# Reading a minibinder's interface with a cyclic di-GMP phosphodiesterase

The surface covered on this target, a cyclic di-GMP phosphodiesterase from Gammaproteobacteria, comprises an exposed strand, neighbouring loops and the end of a helix. A 63-residue minibinder lies across it with a helix and two strands.

Target sequence: MFSEFIFCDDAKLNEIEENIWIARNIRHAMEIGELFLVYQPIVDINTRAILGAEALCRWVSAERGIISPLKFITIAEDIGFINELGYQIIKTAMGEFRHFSQRASLKDDFLLHINVSPWQLNEPHFHERFTTIMKENGLKANSLCVEITETVIERINEHFYLNIEQLRKQGVRISIDDFGTGFVKPETFL

Starting binder sequence: SERERLLRSYRYRLRNAEWFAAIIEETGAVDVEIMTAIDRVDGEDVVTVAFRITLRPGDEDDR

All structures and binding effects described here are computed predictions rather than measurements. Each design is compared with the parent sequence, the best variant so far. Replacements are always in the binder, and target residues are labelled as such.

## The helix and strands

Does Ile24Val/Ala50Leu render the binder less effective at binding the target?

Result: Yes, it is predicted to be less effective, and the parent sequence stays. Ile24, on the helix, originally rests against target Phe100, while Ala50, on the second strand, meets target Val38, Tyr39 and Gln40. The variant cannot be placed reliably, so its contacts are unknown. Leucine may crowd the target strand, or valine may fall short of the aromatic ring.

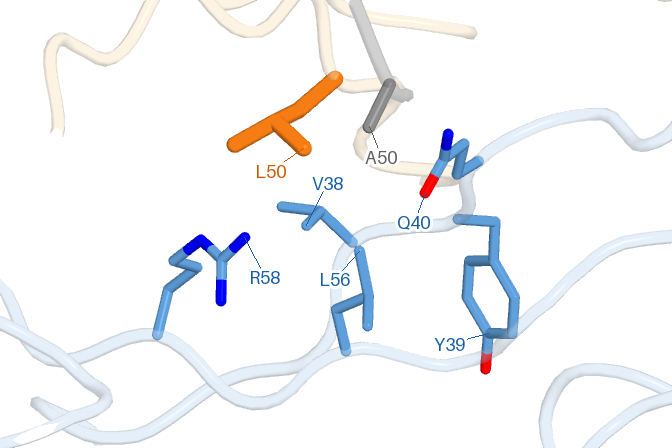
Ala50Leu beside target Val38, Tyr39, Gln40, Leu56 and Arg58, with the old side chain gray, the new one orange and target residues blue. Only one of the repeated predictions is pictured each time, with dashes for its possible hydrogen bonds; a bond that most other predictions lack is treated as absent in the text.

Hypothetically, would Ala37Phe make this binder worse at binding the target or better?

Result: Far better, by prediction, and this becomes the parent sequence. Alanine, on the first strand, has no consistent partner, whereas phenylalanine reaches target Val38 and Arg58. The ring plausibly fills vacant space, where valine offers a nonpolar surface and arginine a flat, charged group suited to aromatic rings. Binder Asp39 also gains a salt bridge to target Arg58.

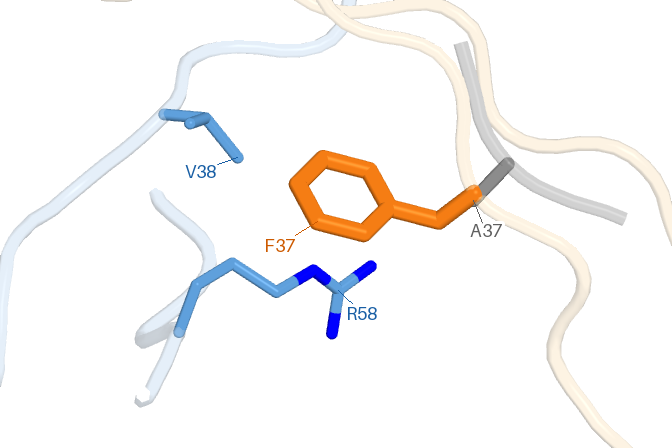
Ala37Phe with target Val38 and Arg58.

Does binding survive Ile23Asp/Phe51Ile intact?

Result: Yes, predicted binding is about the same, and the parent sequence is kept. Helix position 23 only grazes the target with either side chain, which may explain why a charge is tolerated. On the second strand, Ile51 loses phenylalanine's contact with target Pro41 but still lies against target Tyr39 and keeps their backbone hydrogen bond. The two replacements could also offset each other.

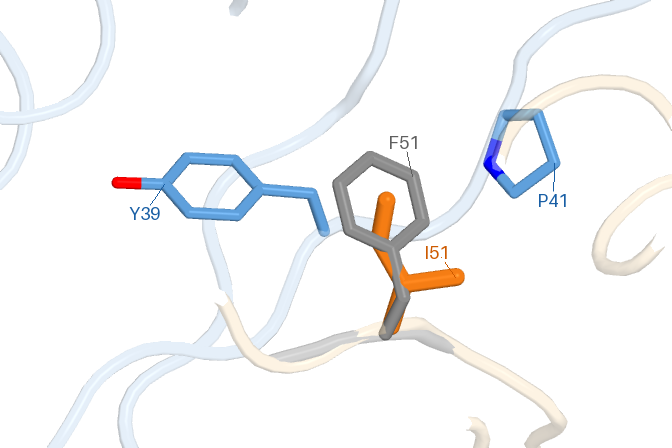
Phe51Ile with target Tyr39 and Pro41.

## The helix near target Pro41

Does Asn16Ile make the binder less effective?

Result: Yes, modelled binding is weaker, so Asn16 stays. Asparagine sits against target Val43; isoleucine keeps that contact and adds target Pro41, while binder Arg15 is no longer near the like charge of target Arg48. These changes look favorable and do not explain the decline.

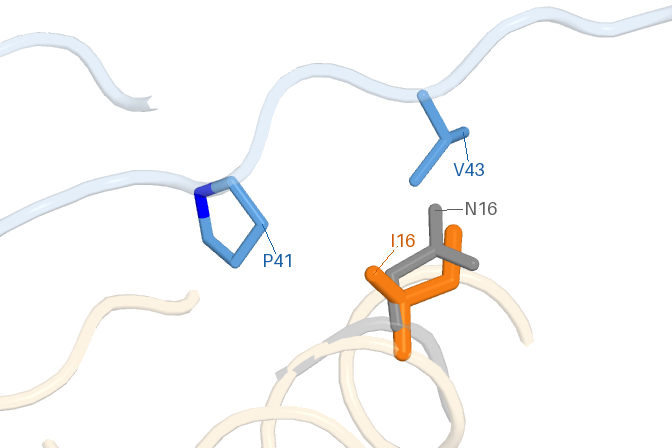
Asn16Ile with target Pro41 and Val43.

Would Ala17Val, one step along the helix, make binding worse or better?

Result: Worse in the prediction, and alanine is retained. Valine turns a glancing contact with target Pro41 into a full one, but binder Phe20 leaves target Leu106, and binder Asp39 trades its salt bridge for a hydrogen bond to target Ser68. Valine branches close to the backbone and suits helices less well than alanine; its bulk may also nudge this helix outward.

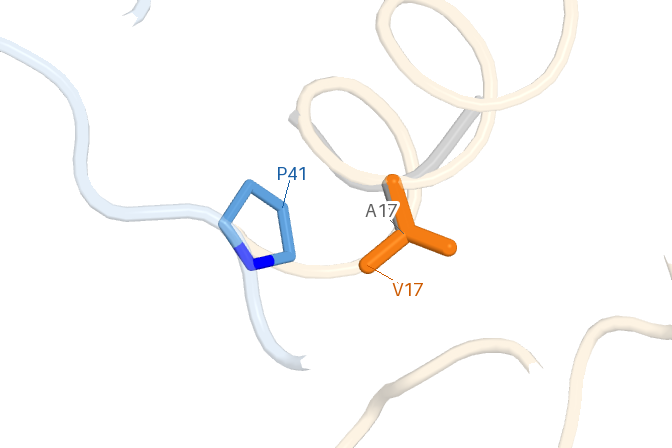
Ala17Val with target Pro41.

## The central contacts and the binder's tail

Does binding survive Ala50Ile/Phe51Trp intact?

Result: No, it is predicted to weaken greatly, and the design is set aside. In the parent sequence these residues line the target strand from Val38 to Pro41, with Phe51 bonding to its backbone. The variant has no dependable modelled position. Crowding seems likely, and both designs that enlarge Ala50 fare poorly, though neither changes it alone.

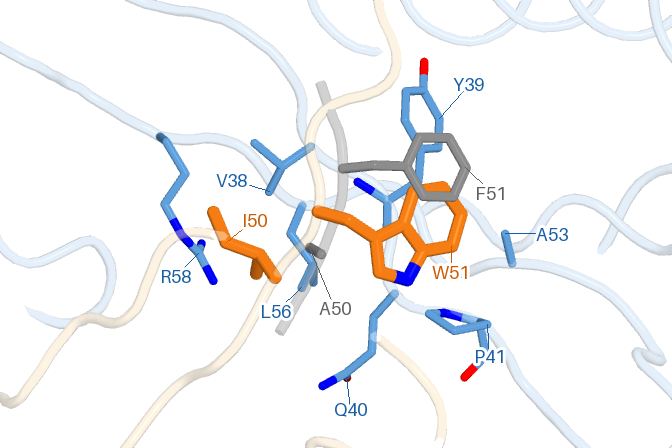
Ala50Ile/Phe51Trp with target Val38, Tyr39, Gln40, Pro41, Ala53, Leu56 and Arg58.

Does Glu60Leu/Arg63Tyr, in the tail, render the binder less effective?

Result: Yes, weaker binding is expected, and neither replacement is kept. Glu60 skims target His99, and Arg63 lies against target Arg103 despite their shared positive charge. Neither new residue holds a lasting contact, and binder Asp39 loses its salt bridge. Relieving the repulsion apparently does not make up for the other changes.

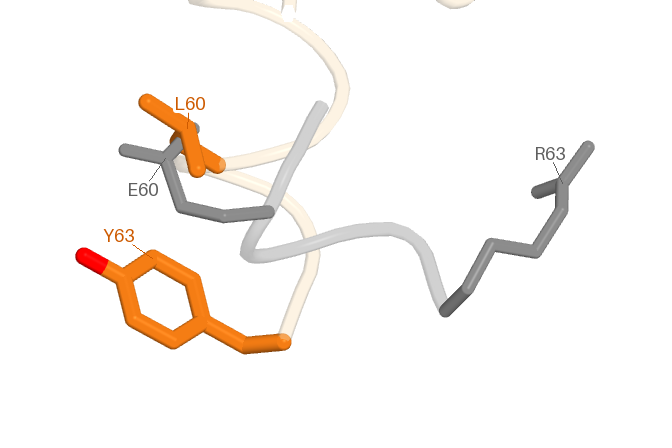
Glu60Leu/Arg63Tyr, with the old binder overlaid on the new pose and no target residue near enough to draw.

Hypothetically, would Phe20Thr make the binder worse or better?

Result: Far worse, as computed, so Phe20 remains. Its ring extends from the helix into a hydrophobic pocket of target Pro41, Ile50, Ala53, Leu106 and Phe110. Small, polar threonine reaches only Pro41. The binder shifts, parting its Trp19 from target Ile50 and its Ile24 from target Phe100. Other contacts form, but the ring appears to anchor the helix.

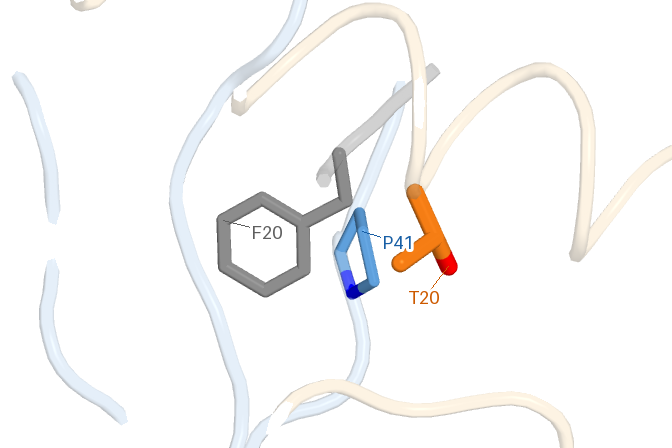
Phe20Thr with target Pro41, the old binder overlaid on the new pose.

## The strand pairing around target Tyr39

Does binding come through Arg52Met intact?

Result: No, predicted binding falls sharply, and arginine stays. Both side chains lie against target Phe36. Binder Ile53 exchanges target Glu96 for Tyr39, and binder Asp39 exchanges target Arg58 for Ser68. Arginine's charge may favor the aromatic ring, but the contacts do not clearly account for so large a loss.

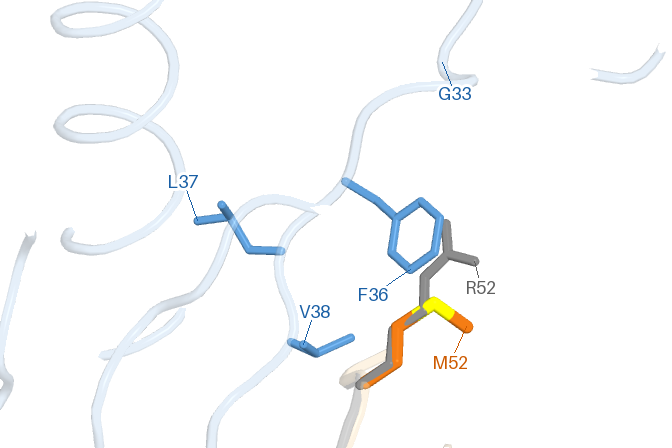
Arg52Met with target Gly33, Phe36, Leu37 and Val38.

Does Phe51Val render the binder less effective at binding the target?

Result: No, it is predicted to be more effective, and Val51 joins the parent sequence. Valine gives up the ring's packing against target Tyr39 and Pro41 but preserves the backbone hydrogen bond to Tyr39. Among other adjustments, binder Phe20 trades target Leu106 for Phe100, and binder Ile23 settles against target Ser105 and Leu106. Valine suits strands, and its smaller size may let the helix seat better.

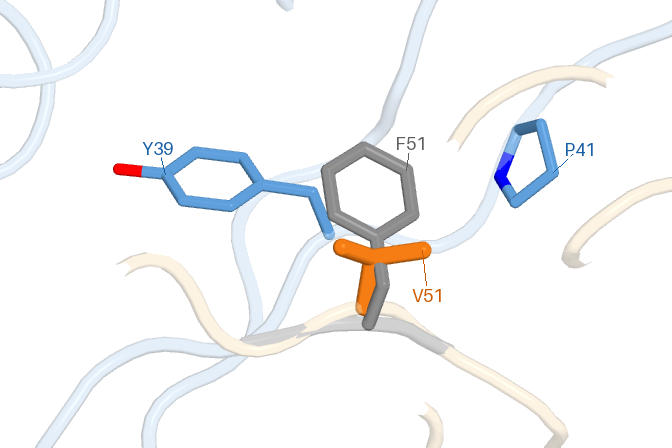
Phe51Val with target Tyr39 and Pro41.

Would Val51Trp make this binder worse or better?

Result: Worse, according to the prediction, so valine stays. Tryptophan keeps the backbone bond and adds contacts with target Tyr39, Pro41 and Ile50. However, binder Trp19 loses target Arg48 and Ile50, and binder Phe20 loses target Pro41. The large ring seems to compete with the binder's own helix for the same surface.

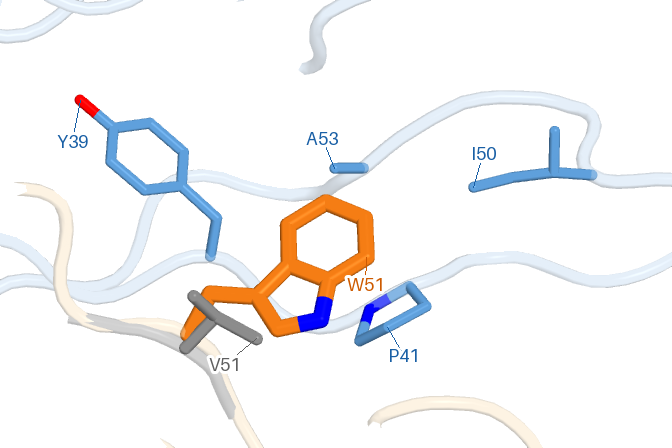
Val51Trp with target Tyr39, Pro41, Ile50 and Ala53.

## The target helix and the interface edges

Does binding survive Arg13Gln/Val30Phe intact?

Result: Yes, and it is predicted to improve, so both replacements enter the parent sequence. Arg13, on the binder helix, only brushes target Gln40, whereas glutamine hydrogen-bonds to it. On the first strand, Phe30 keeps valine's contacts with target His99 and Phe100 and extends to Arg103. Either the polar pairing or the broader ring could be responsible. Binder Asp39 again swaps its salt bridge for target Ser68, suggesting that the bridge is dispensable.

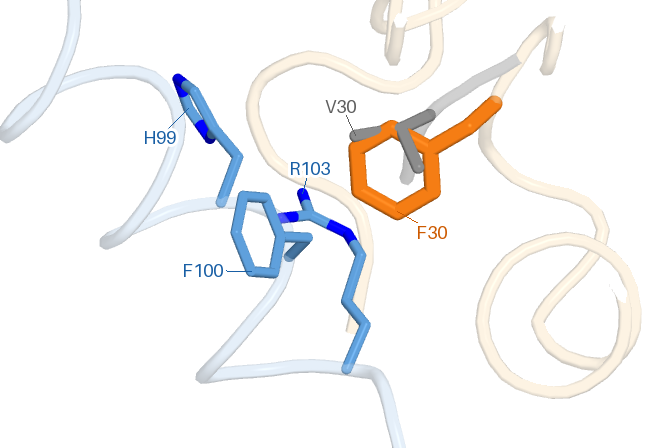
Val30Phe with target His99, Phe100 and Arg103.

Does Leu55Ile leave the binder less effective?

Result: No; it is predicted to be about equally effective, and leucine is kept. Both isomers rest against target His99 from the second strand, so this contact seems indifferent to where the side chain branches.

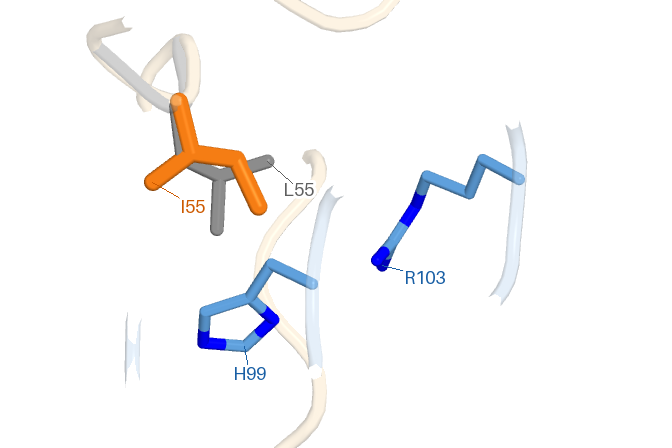
Leu55Ile with target His99 and Arg103.

Hypothetically, would Asp62Leu make binding worse or better?

Result: Neither, to any clear degree, in the prediction, and Asp62 stays. This tail residue forms a salt bridge and a backbone hydrogen bond with target Arg103, while leucine finds no regular partner. Exposed polar bonds compete with water and may contribute little here.

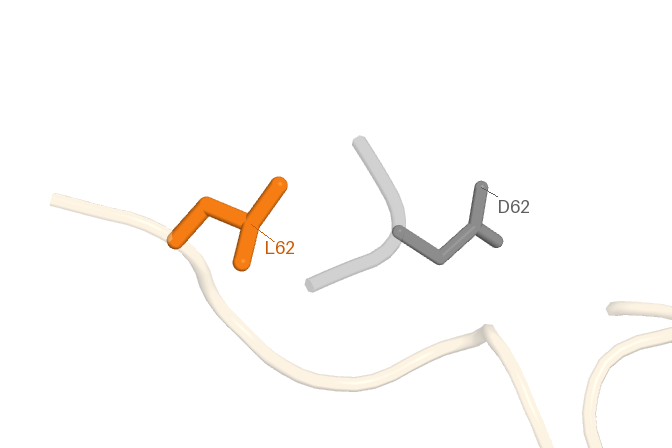
Asp62Leu, with the old binder overlaid on the new pose and no target residue near enough to draw.

Does binding survive Arg52Pro intact?

Result: No, it is expected to weaken, and the parent sequence stands. Proline touches target Val38 instead of Phe36, and the helix contacts rearrange, with binder Trp19 leaving target Ile50 for Val43. Like methionine, proline removes the positive charge; it also lacks a backbone NH and may distort the strand.

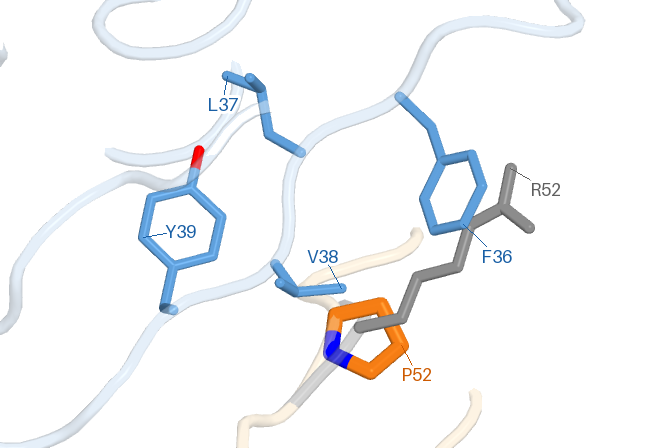
Arg52Pro with target Phe36, Leu37, Val38 and Tyr39.

## The whole interface

The best design of the series carries Arg13Gln/Val30Phe/Ala37Phe/Phe51Val. It is predicted to bind far better than the starting sequence, and its interface is modelled with confidence.

Its sequence: SERERLLRSYRYQLRNAEWFAAIIEETGAFDVEIMTFIDRVDGEDVVTVAVRITLRPGDEDDR

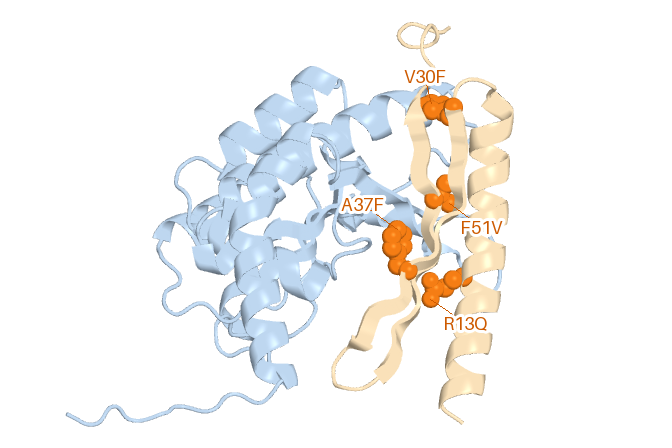
The whole final complex, with the target pale blue, the binder pale orange and side chains that differ from the start as orange spheres.

Against this target, the predictions favor phenylalanine at binder position 20 to fill the hydrophobic pocket, and another at 37 against target Val38 and Arg58. On the second strand they favor compact valine at 51, whose backbone bonds to target Tyr39, arginine at 52 beside target Phe36, and probably a small residue at 50. Binder Gln13 and Phe30 are favored as a pair, the first reaching target Gln40 and the second the target helix. Binder positions 55 and 62, and perhaps 23, appear more forgiving.

The predictions argue against branched hydrophobic residues in place of binder Asn16 or Ala17, tryptophan at 51, methionine or proline at 52, and swapping the tail charges at 60 and 63 together for leucine and tyrosine. Added bulk seems most useful where it reaches uncovered target surface, and costly where it crowds the paired strands or the binder's own helix.